A binder to this site has to cover exposed valines and a tyrosine on a set of strands while accommodating the many acidic side chains around them. The target was a DUF302 domain-containing protein from Acidilobus, and the binder was a nanobody, numbered here sequentially along its chain.

Target sequence: MKKIAAEAREVVKEIRDLGYRCSEPEDVGDCLESYVELDDNVVRLVFLQPRYTDLILVKLTDEVSGCEEAIYSPRGLYVLANNPREAADAIISKAKMLIAKPRSGPS

Starting nanobody: QVQLQESGGGLVQAGGSLRLSCTYSGQGARSYPMGWFRQAPGKERETVATITSDGSFPQYADAVKGRFTISRDNAKDTVYLEMNSLKPEDTAVYYCASTSNLNRWRSADNWGQGTQVTVSS

In silico complex, binder last:
């Protein structure tokens, strides 16, 4: 958790440098969480430690659940990145896709 | 299970202010987003304001933007709704709630019993 916390803080810094409000990562049990605000929507960032790589792994969701449920849920989008700036760019891109999805039944 | 208890409701004249409080308890309560909802007589319950678990990102219904402020203090296990420039149409029972959903919820997982706010002209 300590190594992932340092990475999460760097990712959050890069998101803020891109011009987005993003909360400090918090330890919520078996994972770290942060929130990013886009266009009056909030997207949850779940920072995870991949088992077999040093890559940065983040799950993006529109809901709060336990760390294990977030890992295995089919909802949301994943970011896998080599460094914090790449992670931040991908997080913003995928967060926009997540909040742009139609909420069941326009019209 | 999260338990919620509202307080701070009452009678106030139009243009006045009130501050509602909601204490929360139970396993994991600090990890859930919190919000305030209201229900006027003969109307459906509606979202007033929501806030993330860490208190960083409030969201508001259009009808209360600029007049109401939601805040959260996890050290005191309390979420607040500061209501200013109150109007008669703000009259309702106000409910504190928690949910797993992040954005402008229509429903919630846990509810308080409600506190009455009455705004007289």

All structures and outcomes were computed from models of the interface, and none was measured. At the start, the binder's CDR2 lay across the target's Tyr35 and Val42, while CDR3 paired backbones with the target's Asp62 and Val64. Each step substituted binder residues in the incumbent, the best design up to then.

Gly55 to Pro with Gln59 to Met ranked higher and became the incumbent. Proline reached the target's Glu26, Glu33 and Tyr35, where glycine had made no lasting contact, and may have stiffened CDR2. Methionine gave up a hydrogen bond to the backbone of target Asp40 to lie against Glu37, Asp40 and Val42. Either could account for the gain.

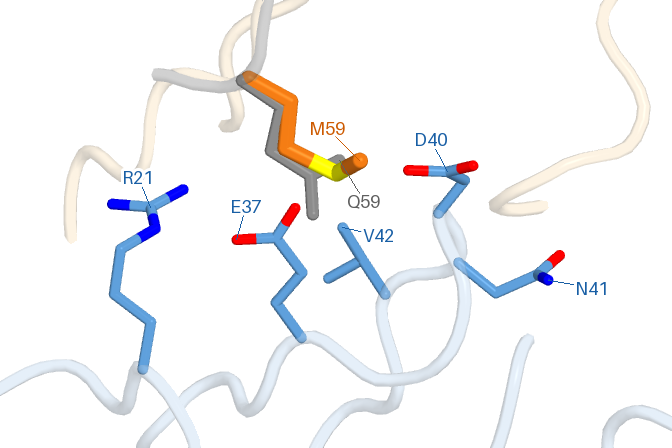
Gln59 to Met near target Glu37, Asp40 and Val42, with the old binder laid onto the new pose, the old side chain gray, the new one orange and target residues blue. Dashes in these pictures mark polar contacts in a single prediction; the text follows the consensus of the predictions, so the two can differ.

Ser100 to Arg with Arg106 to Glu improved predicted binding, and both were kept. Arginine retained the backbone hydrogen bond with target Val64 and added a salt bridge to Glu69. Position 106 had no persistent contact in either form, so the bridge was the more visible explanation.

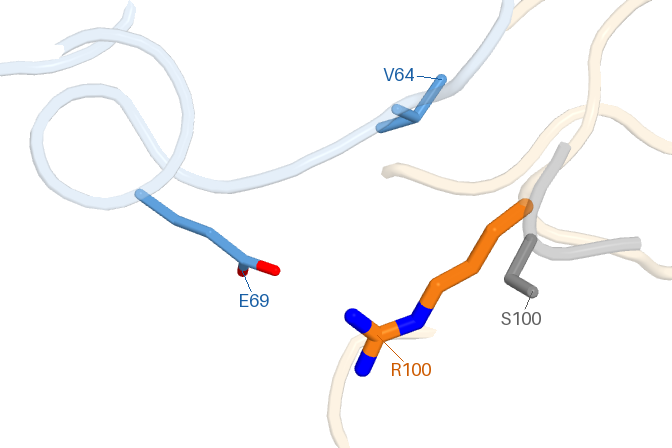
Ser100 to Arg, with target Val64 and Glu69.

Asp54 to His with Met59 to Gln came out ahead in the prediction and was carried forward. Aspartate had sat near the like charge of target Glu26; histidine removed that likely repulsion and rested on Val28. Glutamine hydrogen-bonded to target Glu37 and the Asp40 backbone while still touching Val42.

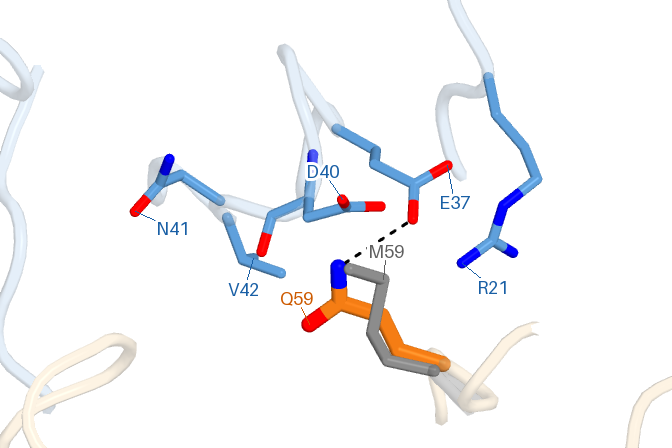
Met59 to Gln, with target Glu37, Asp40 and Val42.

Pro55 to Gly with Ser107 to Asn ranked far lower and was discarded. Glycine lost proline's contacts with the target patch around Ser23, Glu26, Glu33 and Tyr35, and binder His54 left target Val28. Neither residue at 107 engaged the target, which suggested that the missing ring mattered more.

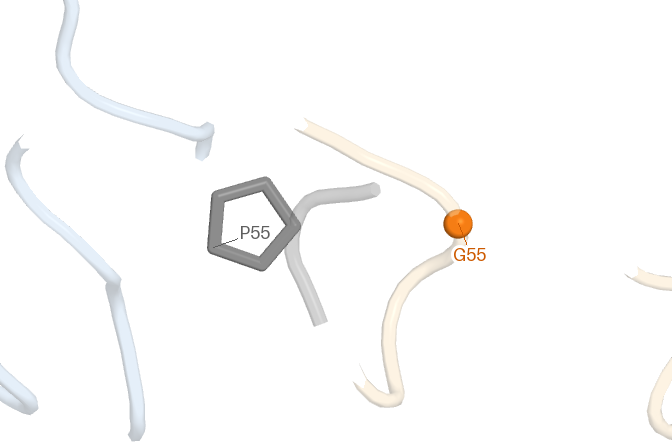
Pro55 to Gly, with the old binder laid onto the new pose and no target residue close enough to draw.

Ser31 to Asp with Asn101 to Tyr ranked higher, giving a new incumbent. Position 31 only grazed target Val64 before and after, but tyrosine settled against target Glu63, which asparagine had merely brushed. Binder His54 also gained a hydrogen bond to target Glu33.

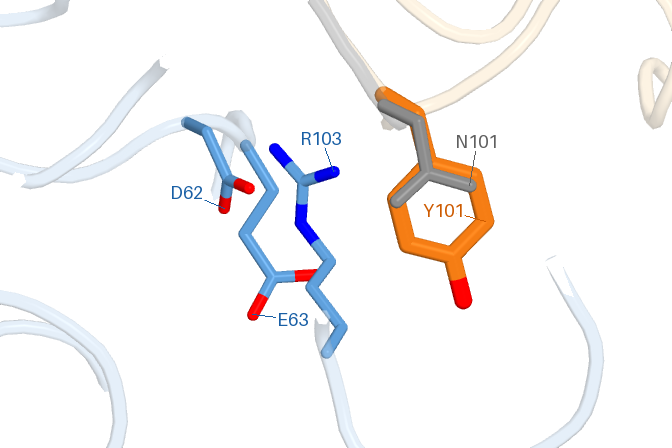
Asn101 to Tyr, with target Asp62, Glu63 and Arg103.

With His54 to Asp and Leu102 to Arg, predicted binding was greatly reduced, and the incumbent stayed. No reliable pose emerged, so new contacts could not be read. Leucine had nestled among target Tyr35, Val42, Val43, Arg44 and Val64, plausibly a poor place for a long, charged side chain, and histidine's partners were also at stake.

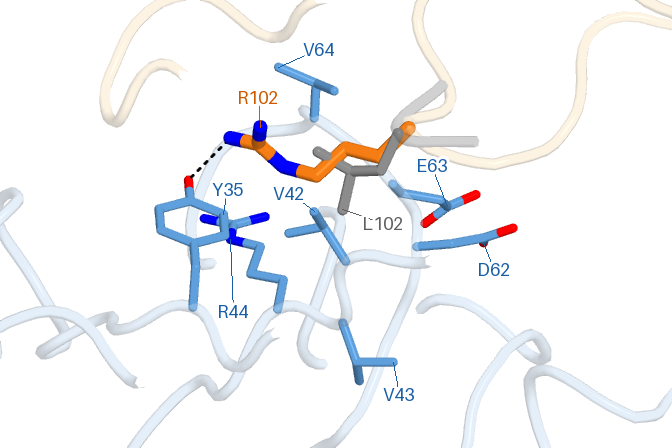
Leu102 to Arg, with target Tyr35, Val42, Arg44 and Val64.

His54 to Asp with Pro55 to Gly fell far behind in the prediction and was dropped. Aspartate hydrogen-bonded to target Ser23 but again lay near Glu26, while glycine left proline's patch uncovered. Binder Pro58 also lost its backbone hydrogen bond to target Arg21, as it had with the earlier glycine substitution.

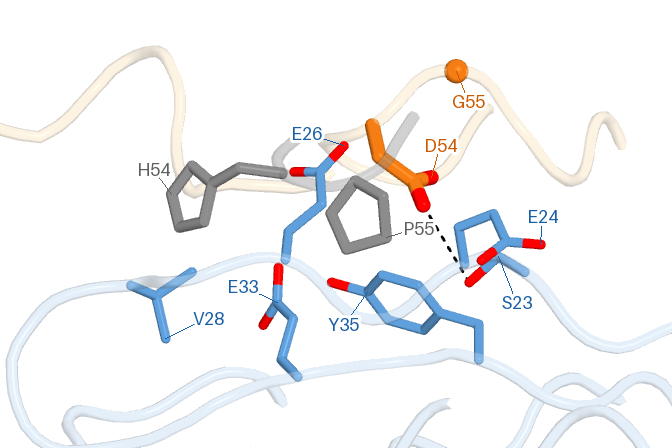
His54 to Asp and Pro55 to Gly, with target Ser23, Glu26, Glu33 and Tyr35.

His54 to Arg with Arg100 to Lys left predicted binding essentially unchanged, and the incumbent stood. Arginine only skimmed histidine's target partners, Val28 and Glu33. Lysine kept the salt bridge that Arg100 by then made to target Glu63, but not the one to Glu69. Positive charge in these acidic surroundings may have offset the lost contacts.

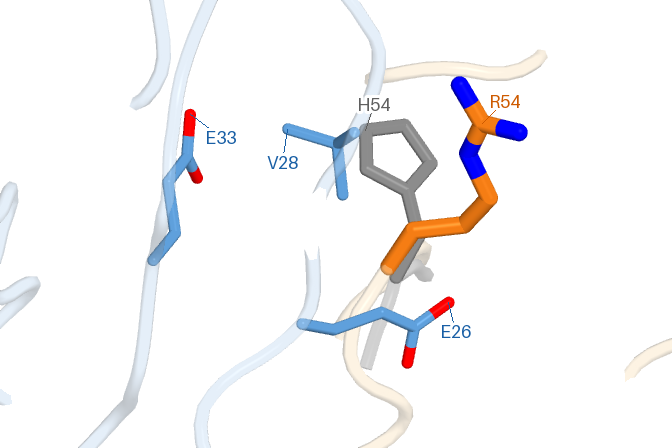
His54 to Arg, with target Glu26, Val28 and Glu33.

Pro33 to Arg with His54 to Val ranked far lower and was rejected. Proline had rested on target Val64, which arginine hardly reached. Valine still met target Val28 but could not hydrogen-bond to Glu33. A nonpolar contact and a polar one thus faded together, leaving their shares unknown.

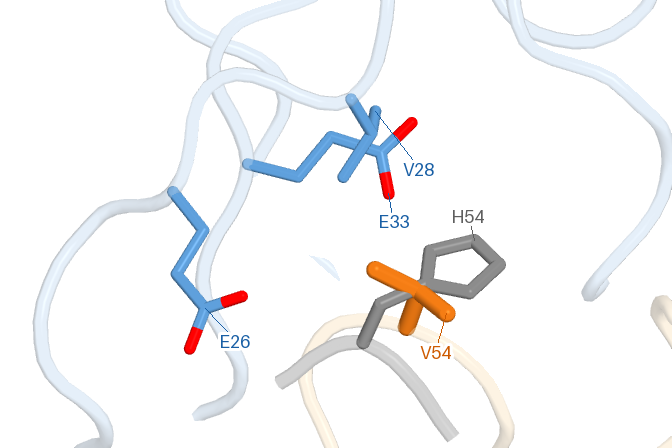
His54 to Val, with target Glu26, Val28 and Glu33.

His54 to Asn with Leu102 to Ile sharply reduced predicted binding, so neither was kept. Asparagine made only glancing contacts with histidine's partners. Isoleucine preserved the backbone bond to target Asp62 but lost Val43, Arg44 and Glu63, suggesting that branching closer to the backbone fitted this hollow less well.

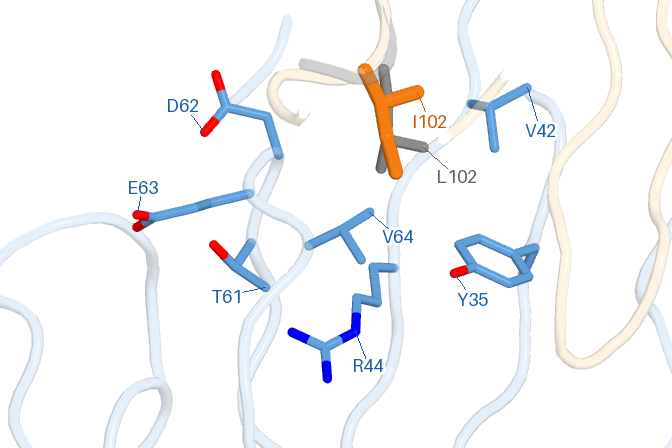
Leu102 to Ile, with target Tyr35, Val42, Arg44 and Asp62.

Gln59 to Met with Arg104 to Asp came out ahead in the prediction and became the incumbent. Methionine again traded hydrogen bonds for close contact with target Glu37, Asp40 and Val42. Aspartate stayed against the target's Arg103 and removed a positive charge from beside its Arg75, which binder Tyr101 now touched. This corner of the site was basic, so relieved repulsion may have helped.

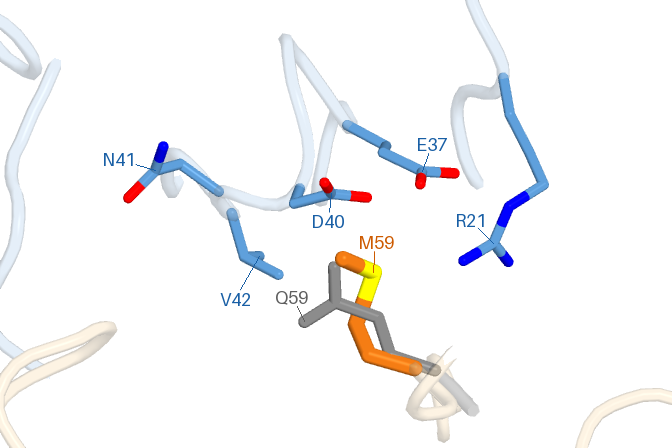
Gln59 to Met, with target Glu37, Asp40 and Val42.

Leu102 to Phe with Asn103 to Thr ranked far lower and was set aside. Phenylalanine kept target Tyr35 and Arg44 but lost Val42 and Val43. Threonine hydrogen-bonded to target Asp62, abandoning asparagine's bond to the Val42 backbone. Both substitutions therefore loosened CDR3's modelled hold on the same strand.

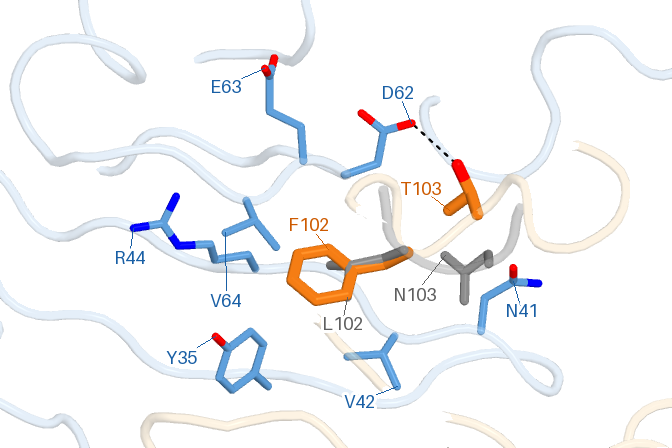
Leu102 to Phe and Asn103 to Thr, with target Tyr35, Asn41, Val42 and Asp62.

For Asp31 to Lys with Thr52 to Gly, predicted binding was much reduced, and the incumbent remained. Lysine formed a new salt bridge to target Glu33, but glycine lost threonine's contact with Tyr35, and binder His54 and Phe57 each shed contacts. The bridge apparently could not make up for a less well seated CDR2.

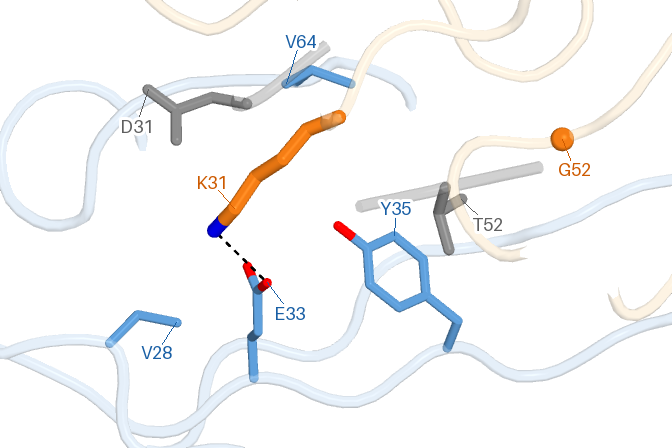
Asp31 to Lys and Thr52 to Gly, with target Glu33, Tyr35 and Val64.

His54 to Asp with Met59 to Gln ranked lower and was not adopted. Aspartate exchanged histidine's contacts with target Val28 and Glu33 for proximity to Glu26, while glutamine recovered its hydrogen bonds to target Glu37 and Asp40. Glutamine had appeared in earlier incumbents beside His54, which made the acid the likelier liability.

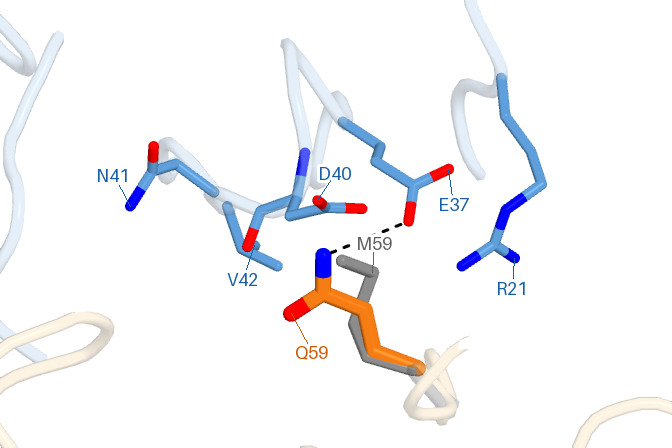
Met59 to Gln, with target Glu37, Asp40 and Val42.

Pro55 to Val with Arg100 to Asn came out behind in the prediction and was discarded. Valine covered most of proline's patch but missed target Ser23, and binder His54 lost its partners. Neutral asparagine forfeited the salt bridges to target Glu63 and Glu69, along with the backbone bond to Val64.

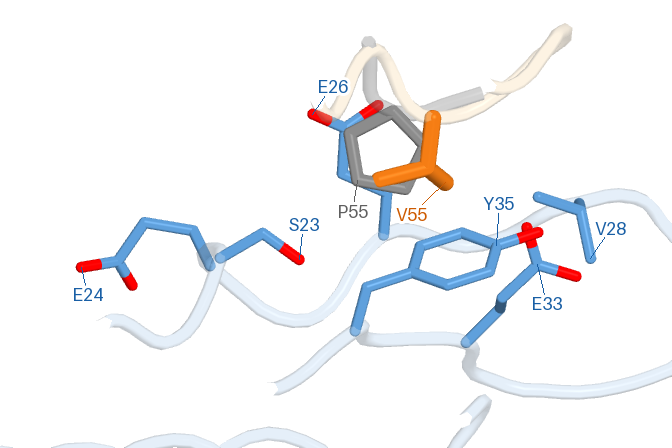
Pro55 to Val, with target Ser23, Glu26, Glu33 and Tyr35.

Tyr101 to Asn with Leu102 to Glu ranked far lower, leaving the incumbent in place. Asparagine touched target Asp62 instead of Glu63 and Arg75. Glutamate kept only target Val42 and lost the backbone bond to Asp62, consistent with an acid being unwelcome in a partly nonpolar hollow edged by other acids.

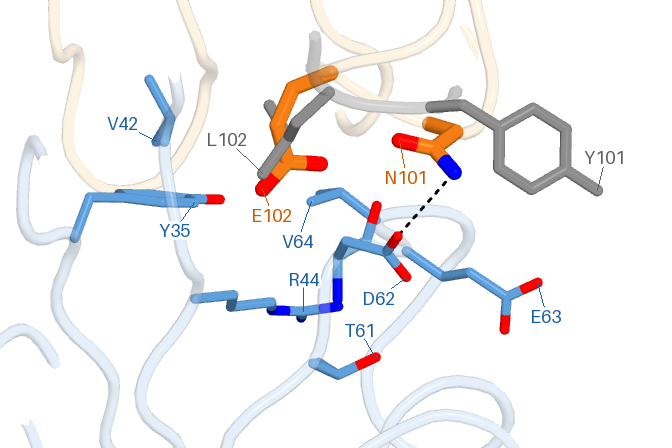
Leu102 to Glu and Tyr101 to Asn, with target Tyr35, Val42, Asp62 and Glu63.

Pro58 to Ala with Asn103 to Arg reduced predicted binding and was dropped. Alanine preserved the backbone bond to target Arg21. The new arginine left target Asn41 and Val42 for a salt bridge with Asp62 and contacts with Ile99, Lys101 and the target's own Arg103. As with threonine, leaving the strand may have cost more than the new partners supplied.

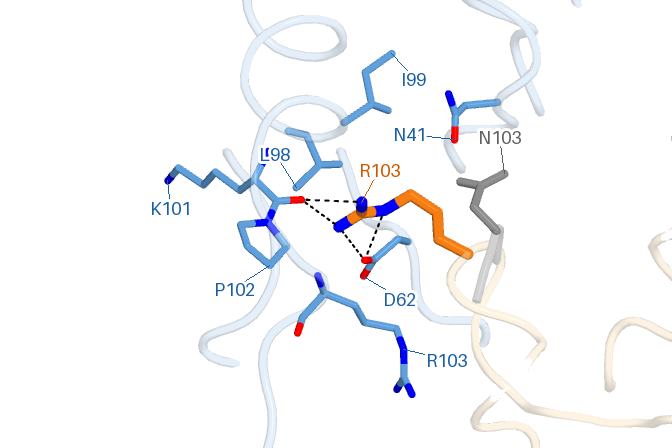
Asn103 to Arg, with target Asn41, Asp62, Ile99 and Lys101.

His54 to Asp with Leu102 to Arg, applied to the newer incumbent, ranked far lower and was rejected again. The complex once more had no trustworthy pose. Aspartate at 54 had allowed a pose in other designs, which pointed to arginine in leucine's hollow as the greater disruption.

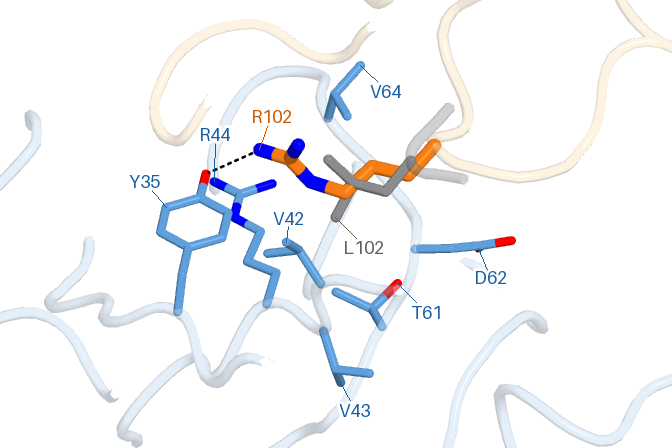
Leu102 to Arg, with target Tyr35, Val42, Arg44 and Asp62.

His54 to Tyr with Met59 to Ala fell far behind in the prediction and was not kept. Tyrosine still rested on target Val28 but lacked the hydrogen bond to Glu33. Alanine was too short to do more than brush target Glu37 and Val42, which both methionine and glutamine had reached.

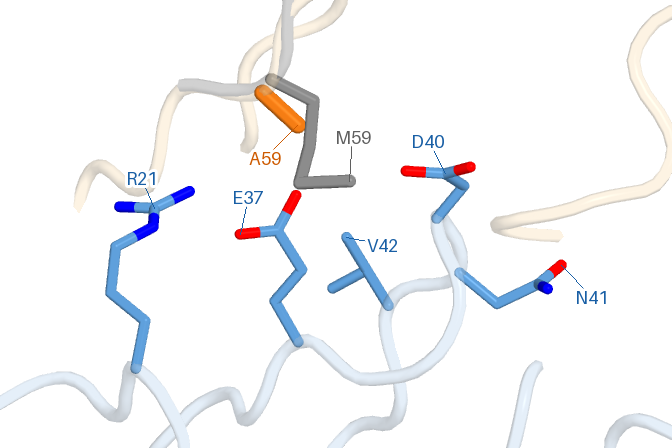
Met59 to Ala, with target Arg21, Glu37 and Val42.

The best design overall was the incumbent established by Gln59 to Met with Arg104 to Asp. It ranked far higher than the start, had a confidently predicted interface, and carried the new residues Asp31, His54, Pro55, Met59, Arg100, Tyr101, Asp104 and Glu106.

Final nanobody: QVQLQESGGGLVQAGGSLRLSCTYSGQGARDYPMGWFRQAPGKERETVATITSHPSFPMYADAVKGRFTISRDNAKDTVYLEMNSLKPEDTAVYYCASTRYLNDWESADNWGQGTQVTVSS

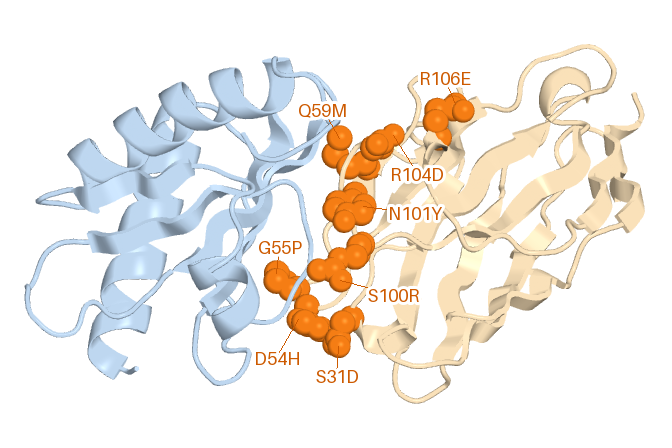
The whole final complex, with the target pale blue, the binder pale orange and side chains that differ from the start as orange spheres.

Because substitutions came in pairs, preferences at single positions remained inferences. In CDR2, the predictions favored histidine at 54 between target Val28 and Glu33, proline at 55 against Tyr35 and its acidic neighbours, and a long side chain at 59, methionine or glutamine, reaching Val42. Binder Thr52 and the broadly contacting, never substituted Phe57 completed that surface, with Pro33 of CDR1 on target Val64.

In CDR3, they favored a positive side chain at 100 for target Glu63 and Glu69, tyrosine at 101, leucine at 102 in the hollow by Tyr35 and Val42, asparagine at 103 bonding to the Val42 backbone, and aspartate rather than arginine at 104 near Arg75. They disfavored an acid at 54, glycine at 52 or 55, alanine at 59, and every tested replacement of Leu102. Added salt bridges looked useful only when the existing fit against the target's strands was preserved.